# Reading substitutions in a nanobody against a Listeria CAT RNA binding domain protein

The target is a CAT RNA binding domain protein from Listeria grayi, and the sequence used may cover only one domain of it. The site is a mostly helical surface where charged side chains lie among aromatic and aliphatic ones.

Target sequence: MIPIILKQPLNNNIAMVSQEGEELIVIGKGISFGKKIGDEIDINKVSRVFKAQNELASTQIEEVIAAVPEFYLKIAEKIAALGEAATRQQFNFGIILSLADHIQFAVECAQQEYRIKSPLQWEMKTLFPLEVRAGYEAIDYINTQIDADLPSEDAYAIALHFVNANKGNLLIKETEKLSLIVRDIIDLINGFYNIQINRESIDYIRFVTHLKYYLYRMLESRQVGKSEESEIDMLTQLISENYRDTLIC

Starting nanobody (VHH) sequence: QVQLQESGGGLVQPGGSLRLSCAASGFDFEYSRMNWVRQAPEKGLEWVSAISVLADFKYYKDSVKGRFTVSRDNAKNTLYLQMNSLKPEDAAQYYCAKTEHHGRPEYEYRGQGTQVTVSS

Folding the sequences together gives this model.
Amino acid sequence: MIPIILKQPLNNNIAMVSQEGEELIVIGKGISFGKKIGDEIDINKVSRVFKAQNELASTQIEEVIAAVPEFYLKIAEKIAALGEAATRQQFNFGIILSLADHIQFAVECAQQEYRIKSPLQWEMKTLFPLEVRAGYEAIDYINTQIDADLPSEDAYAIALHFVNANKGNLLIKETEKLSLIVRDIIDLINGFYNIQINRESIDYIRFVTHLKYYLYRMLESRQVGKSEESEIDMLTQLISENYRDTLIC
Amino acid sequence: QVQLQESGGGLVQPGGSLRLSCAASGFDFEYSRMNWVRQAPEKGLEWVSAISVLADFKYYKDSVKGRFTVSRDNAKNTLYLQMNSLKPEDAAQYYCAKTEHHGRPEYEYRGQGTQVTVSS
């Protein structure tokens, strides 16, 4: 039971702390309430622990937290946990901030009946099925908590937050997952168009190579708008060039 | 086209159990929140239960909490309702239903239903 020492309260429920000389960010209901710098944190109130070795300075973290209502930070914590469970990953603290900001903005868009449609729904379901399912789960949770009527399309925006949170964890096993996703895409195309792609053809080899490259770049890139449009165009071009029976279905 | 097929209804005595099934096709079941609703004679549709996409959230009408359990098998595109400790007031035609966009329980997409009868 090594003591956890308060270094800086960020709000009533979030604090920067030290344990064994390691800087951490902890989340827990009332964890900072009534505490002073140097006090021991009640470990029974801790719900989440993150390493504080991110690029953000403590003043930048405090400023961002102050800009987002605490209610959205609590929702973001739950949604991050849903994403971690669905993908079997551990996210850094930054996802809490990015999700909370996104959710606040999405609620404002819904209240003004302004809708944003994602052009990548098909690709997201195929490339990131776990993240998309977690995104739908998150929308269900959000709509029950804040009586907002967020569209199901926002599930894909939340899924992108999960994908981006994992970008620095591309292991050999993740590369194998990308290869299996490519195979599933080919099987989907074969079934959807009622065709049999010749897997020995140069066109098949080129298509698969470009698709793997496209998937890798999507996982590496975080700029959804710019990269998303360019990657959609390339995928559309690849499909059109290789399989001109695009009118089926 | 959305297709839902309920089954597993029947006649049971009070305190008995039934397991309802709903086979789904024609939509992305694994991305849909699903519901159970019921209708007794001369009554409107009554919401009974719902389940989220990954089954992390299960919702029940207060009168069935602790007695009914909703579940889903996304690999089989099948929704289930395990009904235990059945009461005469549970007798109804049971339907599975797909929630419309925005999560509202409009129940525009439901199957033919399966009859549950509870009699002494």

Residues are numbered sequentially along each chain, not by an antibody scheme. All structures and binding outcomes here come from a prediction model, and none is measured experimentally.

The starting binder meets the target with all three of its binding loops, CDR1, CDR2 and CDR3. Each trial makes one substitution in the best design so far and is compared with that design.

## Trial 1: H101→L

Binder H101, in CDR3, rests against target P151. What happens when it becomes leucine?

Predicted binding is reduced, so H101 stays. The variant cannot be placed on the target with confidence, which leaves no contacts to interpret. A purely hydrophobic side chain may be ill suited to this loop position.

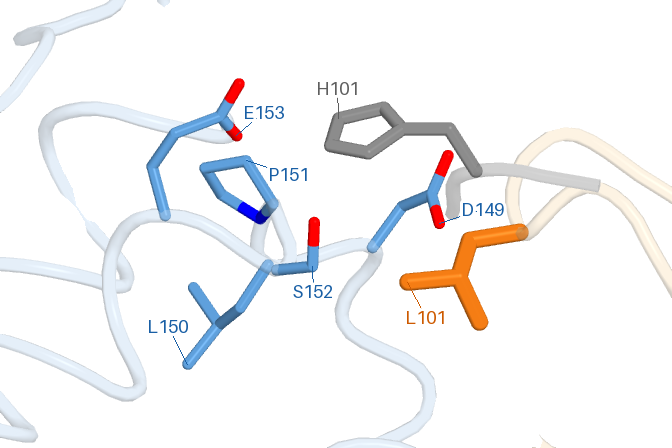
H101→L laid onto the earlier pose, with the old side chain gray, the new one orange and target residues D149 to E153 blue. These views use one predicted model apiece and draw its polar contacts as dashes; some don't hold up in repeat predictions, and the text doesn't count them.

## Trial 2: Y31→F

In CDR1, binder Y31 lies against target K125, V132, R133 and Y136. How does phenylalanine, the same ring without the hydroxyl, compare?

The modelled interface improves, and F31 is carried forward. The ring keeps those neighbours and adds target P129, while elsewhere binder F57 loses touch with target K78. Proline, valine and the carbon stems of lysine and arginine probably make a better home for a fully nonpolar ring.

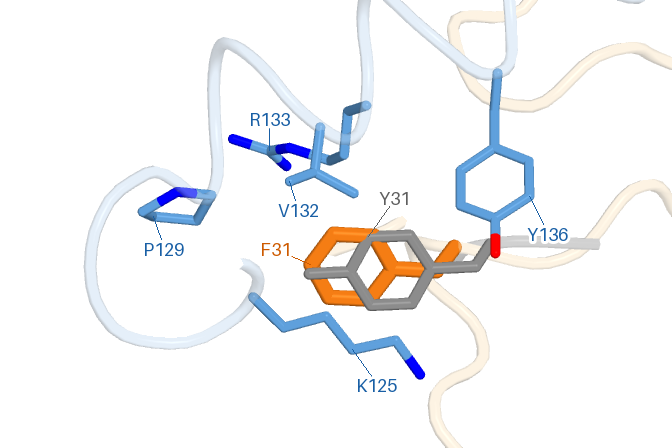
Y31→F among target K125, P129, V132, R133 and Y136.

## Trial 3: H101→N

In the best design so far, binder H101 has no consistent partner on the target. Does asparagine at this CDR3 position make a difference?

Predicted affinity increases, and N101 is kept. Asparagine makes no lasting contact either, so the contacts do not explain the gain. A small polar residue may simply suit the loop.

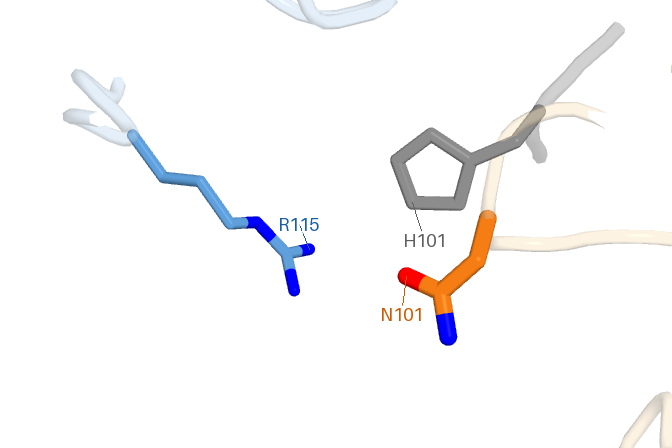
H101→N, shown with target R115.

## Trial 4: F57→Q

The ring of binder F57, in CDR2, sits against target L82, E137 and Y141. What does glutamine do in its place?

The variant is predicted to bind far more weakly, and F57 is retained. No reliable binding arrangement emerges. A flexible, polar amide is probably a poor replacement for a broad ring on a patch of leucine and tyrosine.

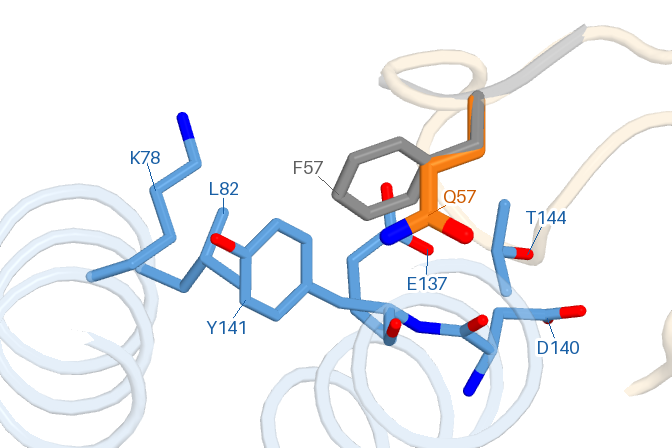
F57→Q laid onto the earlier pose, with target residues including L82, E137 and Y141.

## Trial 5: L54→D

Binder L54, in CDR2, touches target R133 and E137, and its backbone hydrogen-bonds to E137. How does aspartate fare here?

Predicted affinity decreases sharply, so L54 stays. The model no longer settles on a position for the binder. Aspartate could in principle pair with target R133, but losing nonpolar surface and bringing a negative charge beside E137 likely outweigh that.

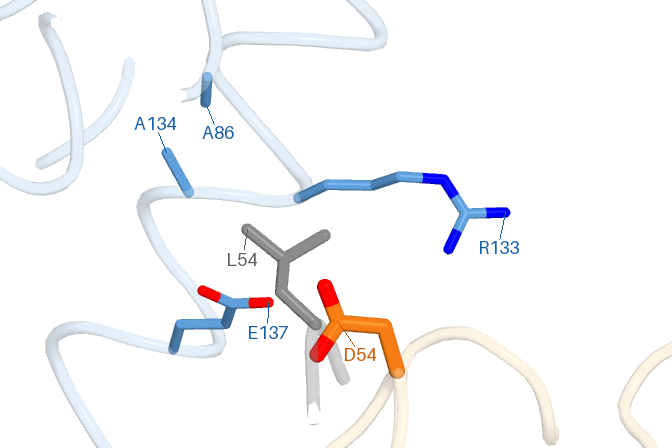
L54→D near target A86, R133, A134 and E137.

## Trial 6: Y59→W

Binder Y59, in CDR2, hydrogen-bonds to target D140 in the starting design, but in the best design so far it leans on T144. What is the effect of the larger tryptophan?

The substitution is predicted to impair binding and is dropped. W59 touches both D140 and T144 on the target, so added contact need not mean a better fit. Its bulk may keep its ring NH from a useful position beside these polar residues.

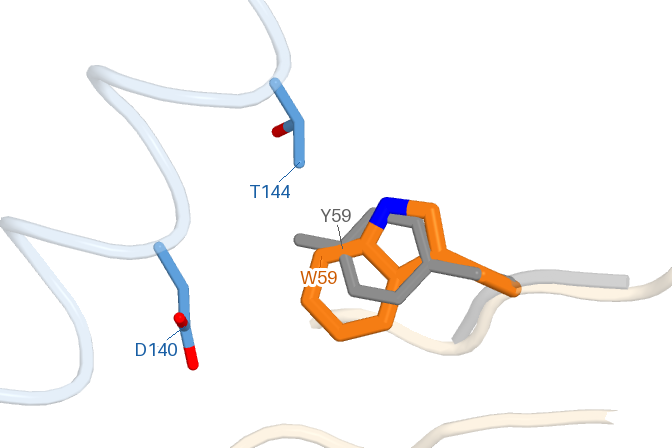
Y59→W beside target D140 and T144.

## Trial 7: Y59→F

Binder Y59 still rests on target T144. What if this CDR2 residue loses only its hydroxyl, becoming phenylalanine?

Predicted binding is greatly reduced, and Y59 remains. F59 still meets T144, so the contacts alone do not account for the loss. A plausible reading is that a polar group on the ring matters near target D140, even when a hydrogen bond does not appear in every model.

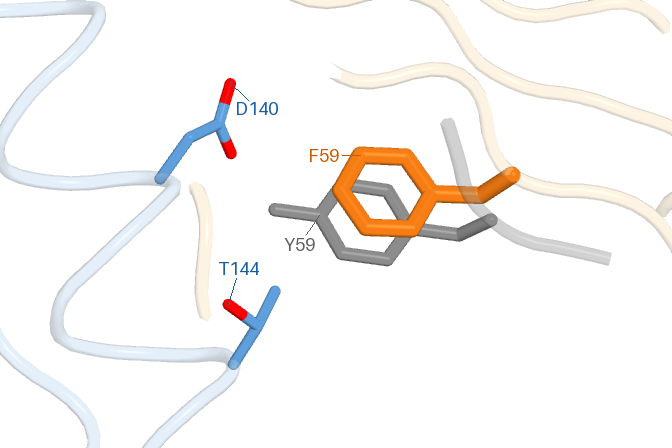
Y59→F beside target D140 and T144.

## Trial 8: F31→D

Binder F31, in CDR1, nestles among target K125, P129, V132, R133 and Y136. What follows from putting aspartate there?

The modelled interface deteriorates severely, and F31 is kept. The variant has no dependable docked position. Despite the nearby positive charges, this patch seems to need a ring to cover its nonpolar surface, which a short carboxylate side chain cannot do.

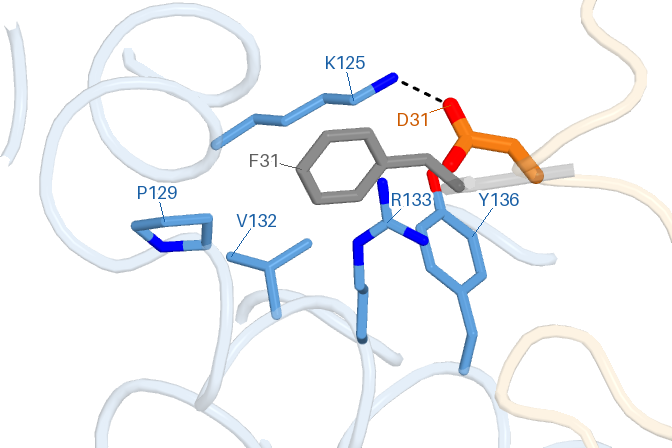
F31→D with target K125, P129, V132, R133 and Y136.

## Trial 9: D56→E

Binder D56, in CDR2, touches target E137 and hydrogen-bonds to it through the backbone, bringing two negative charges close. Does lengthening it to glutamate matter?

Predicted binding is essentially unchanged, so D56 stays. E56 keeps the backbone bond and the contact with E137, and reaches target K78 to form a salt bridge. Any benefit may be offset by the cost of restraining a longer side chain that is still acidic.

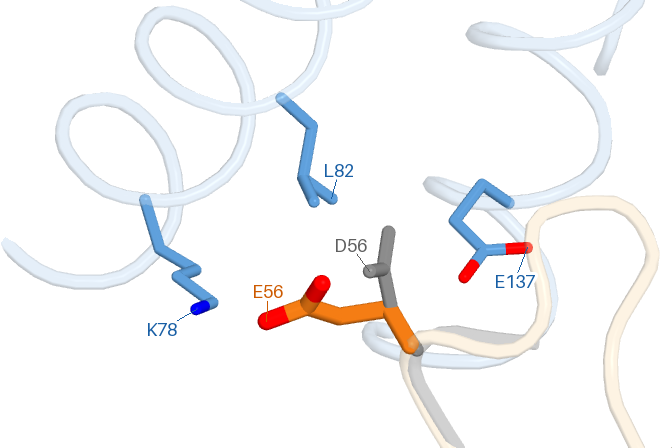
D56→E with target K78, L82 and E137.

## Trial 10: D56→N

Binder D56 thus still lies against target E137, with its backbone bond and its like charge. How does asparagine, similar in size but neutral, behave at this CDR2 position?

This variant is predicted to bind more tightly and becomes the best design so far. N56 preserves the packing and the backbone bond, and gains a further hydrogen bond to E137. The likely reason is that an amide can donate a hydrogen bond to a carboxylate that aspartate repels.

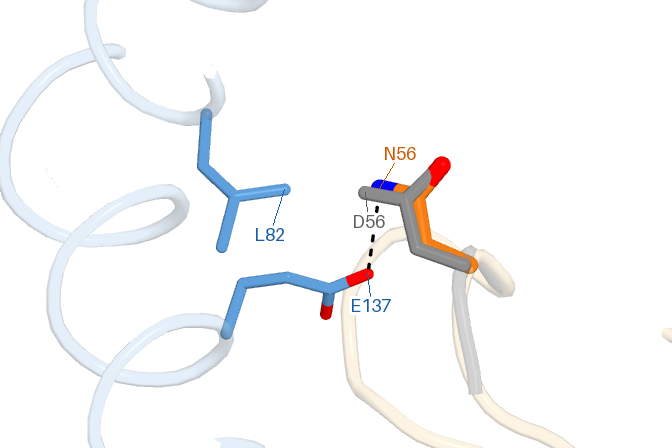
D56→N with target L82 and E137.

## Trial 11: V53→Q

In CDR2, binder V53 fits against target R133 and Y136 while its backbone bonds to E137. What comes of exchanging it for glutamine?

A large decrease in predicted affinity leaves V53 in place. The model gives no trustworthy placement for the variant. A longer, polar side chain may not fit where compact valine does, and could pull the backbone away from E137.

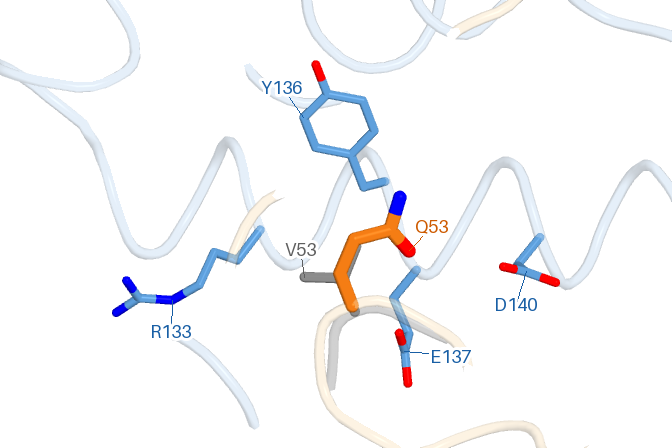
V53→Q laid onto the earlier pose, with target R133, Y136, E137 and D140.

## Trial 12: Y59→H

Binder Y59 now hydrogen-bonds to target D140 as well as touching T144. How does histidine compare at this CDR2 position?

Predicted affinity stays about the same, and Y59 is retained. H59 reproduces both interactions. Taken with the phenylalanine and tryptophan variants, this suggests that the position favors a single ring able to donate a hydrogen bond.

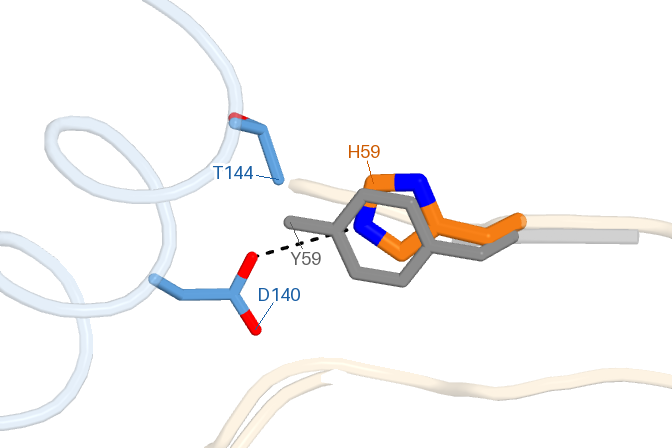
Y59→H beside target D140 and T144.

## Trial 13: E30→R

Binder E30, in CDR1, lies against target R133, its salt-bridge partner in the starting design. What does reversing the charge with arginine do?

The change is predicted to impair binding greatly, so E30 stays. R30 still touches R133 and makes a backbone hydrogen bond to it, but the salt bridge between binder D28 and target K125 disappears. A positive charge facing this basic patch probably unsettles the loop.

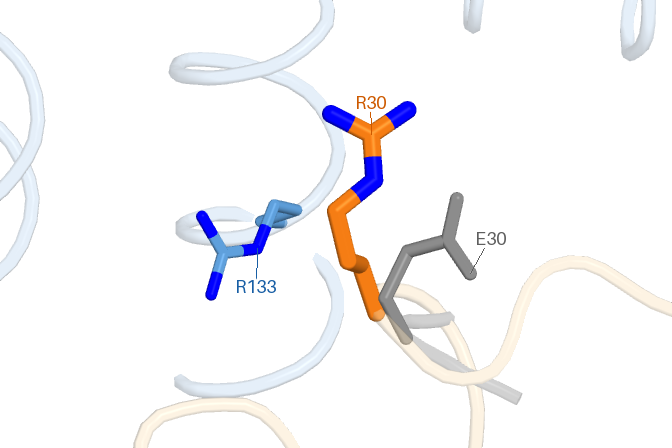
E30→R next to target R133.

## Trial 14: D28→Y

Binder D28, in CDR1, forms a salt bridge with target K125. What happens with tyrosine instead?

The variant is predicted to bind much more weakly, and D28 is kept. Y28 touches target W122, E200 and I205 and hydrogen-bonds to the backbone of R199. These new contacts apparently do not make up for the lost charge pair, and may reflect a shift in how the binder sits.

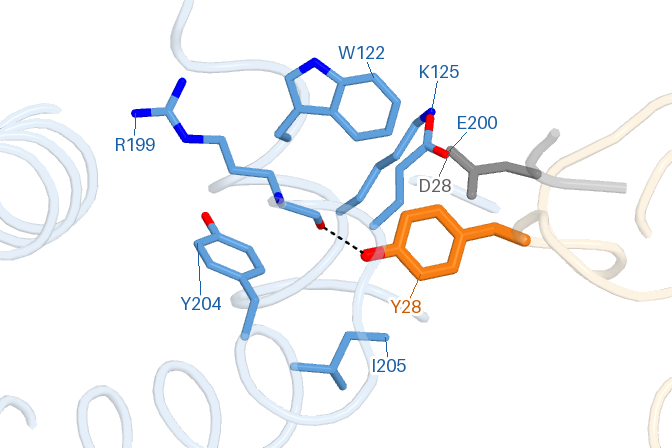
D28→Y with target residues including W122, K125, R199, E200 and I205.

## Trial 15: F31→Y

Binder F31 contacts target K125, P129, V132, R133 and Y136. With N56 and N101 now in the binder, what does returning this CDR1 residue to tyrosine do?

The modelled interface deteriorates, so F31 stays. Y31 keeps the other neighbours but loses P129. This mirrors trial 2 and supports the inference that the hydroxyl keeps the ring from seating fully.

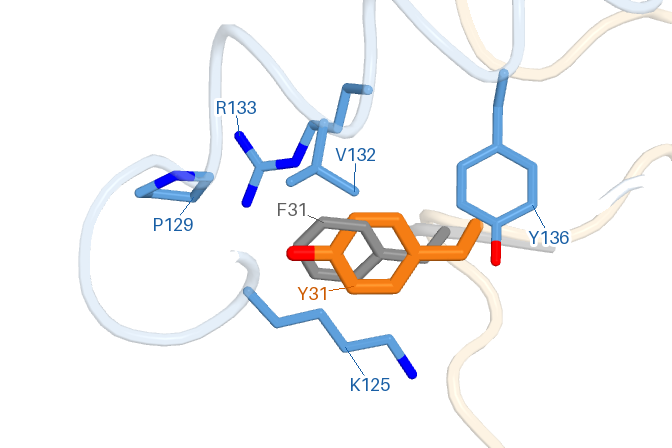
F31→Y among target K125, P129, V132, R133 and Y136.

## The design with Y31→F, D56→N and H101→N

The best design of the series carries these three substitutions. It is predicted to bind far more tightly than the starting nanobody, with moderate confidence in the modelled interface.

Final sequence: QVQLQESGGGLVQPGGSLRLSCAASGFDFEFSRMNWVRQAPEKGLEWVSAISVLANFKYYKDSVKGRFTVSRDNAKNTLYLQMNSLKPEDAAQYYCAKTENHGRPEYEYRGQGTQVTVSS

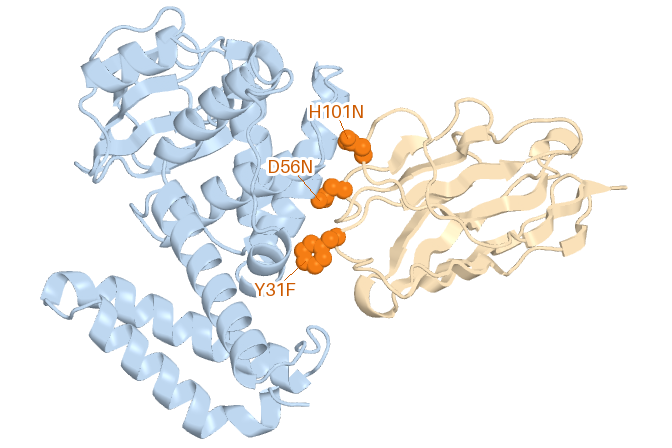
The whole final complex, with the target pale blue, the binder pale orange and the side chains that differ from the start as orange spheres.

## What this target wants from a binder

The predictions favor an interface carried by CDR1 and CDR2. In CDR1, they favor acidic residues at binder positions 28 and 30, facing target K125 and R133, and a nonpolar ring at 31 against P129, V132 and Y136. Binder R33 forms a salt bridge with target D140, though no trial tests it.

CDR2 gathers around target E137, which takes hydrogen bonds from binder S52 (also untested), the N56 side chain and the loop backbone. The predictions favor compact valine at binder position 53, hydrophobic leucine at 54, a neutral amide at 56 and phenylalanine at 57. At 59, tyrosine and histidine serve about equally as partners for target D140. In CDR3, asparagine is preferred at 101, although it makes no steady contact.

The predictions disfavor polar or charged replacements for the binder's nonpolar side chains at 31, 53, 54 and 57, and negative charge beside target E137. They also count against a positive charge at binder position 30, trading the salt bridge at 28 for aromatic packing, and a ring at 59 that is oversized or cannot donate a hydrogen bond.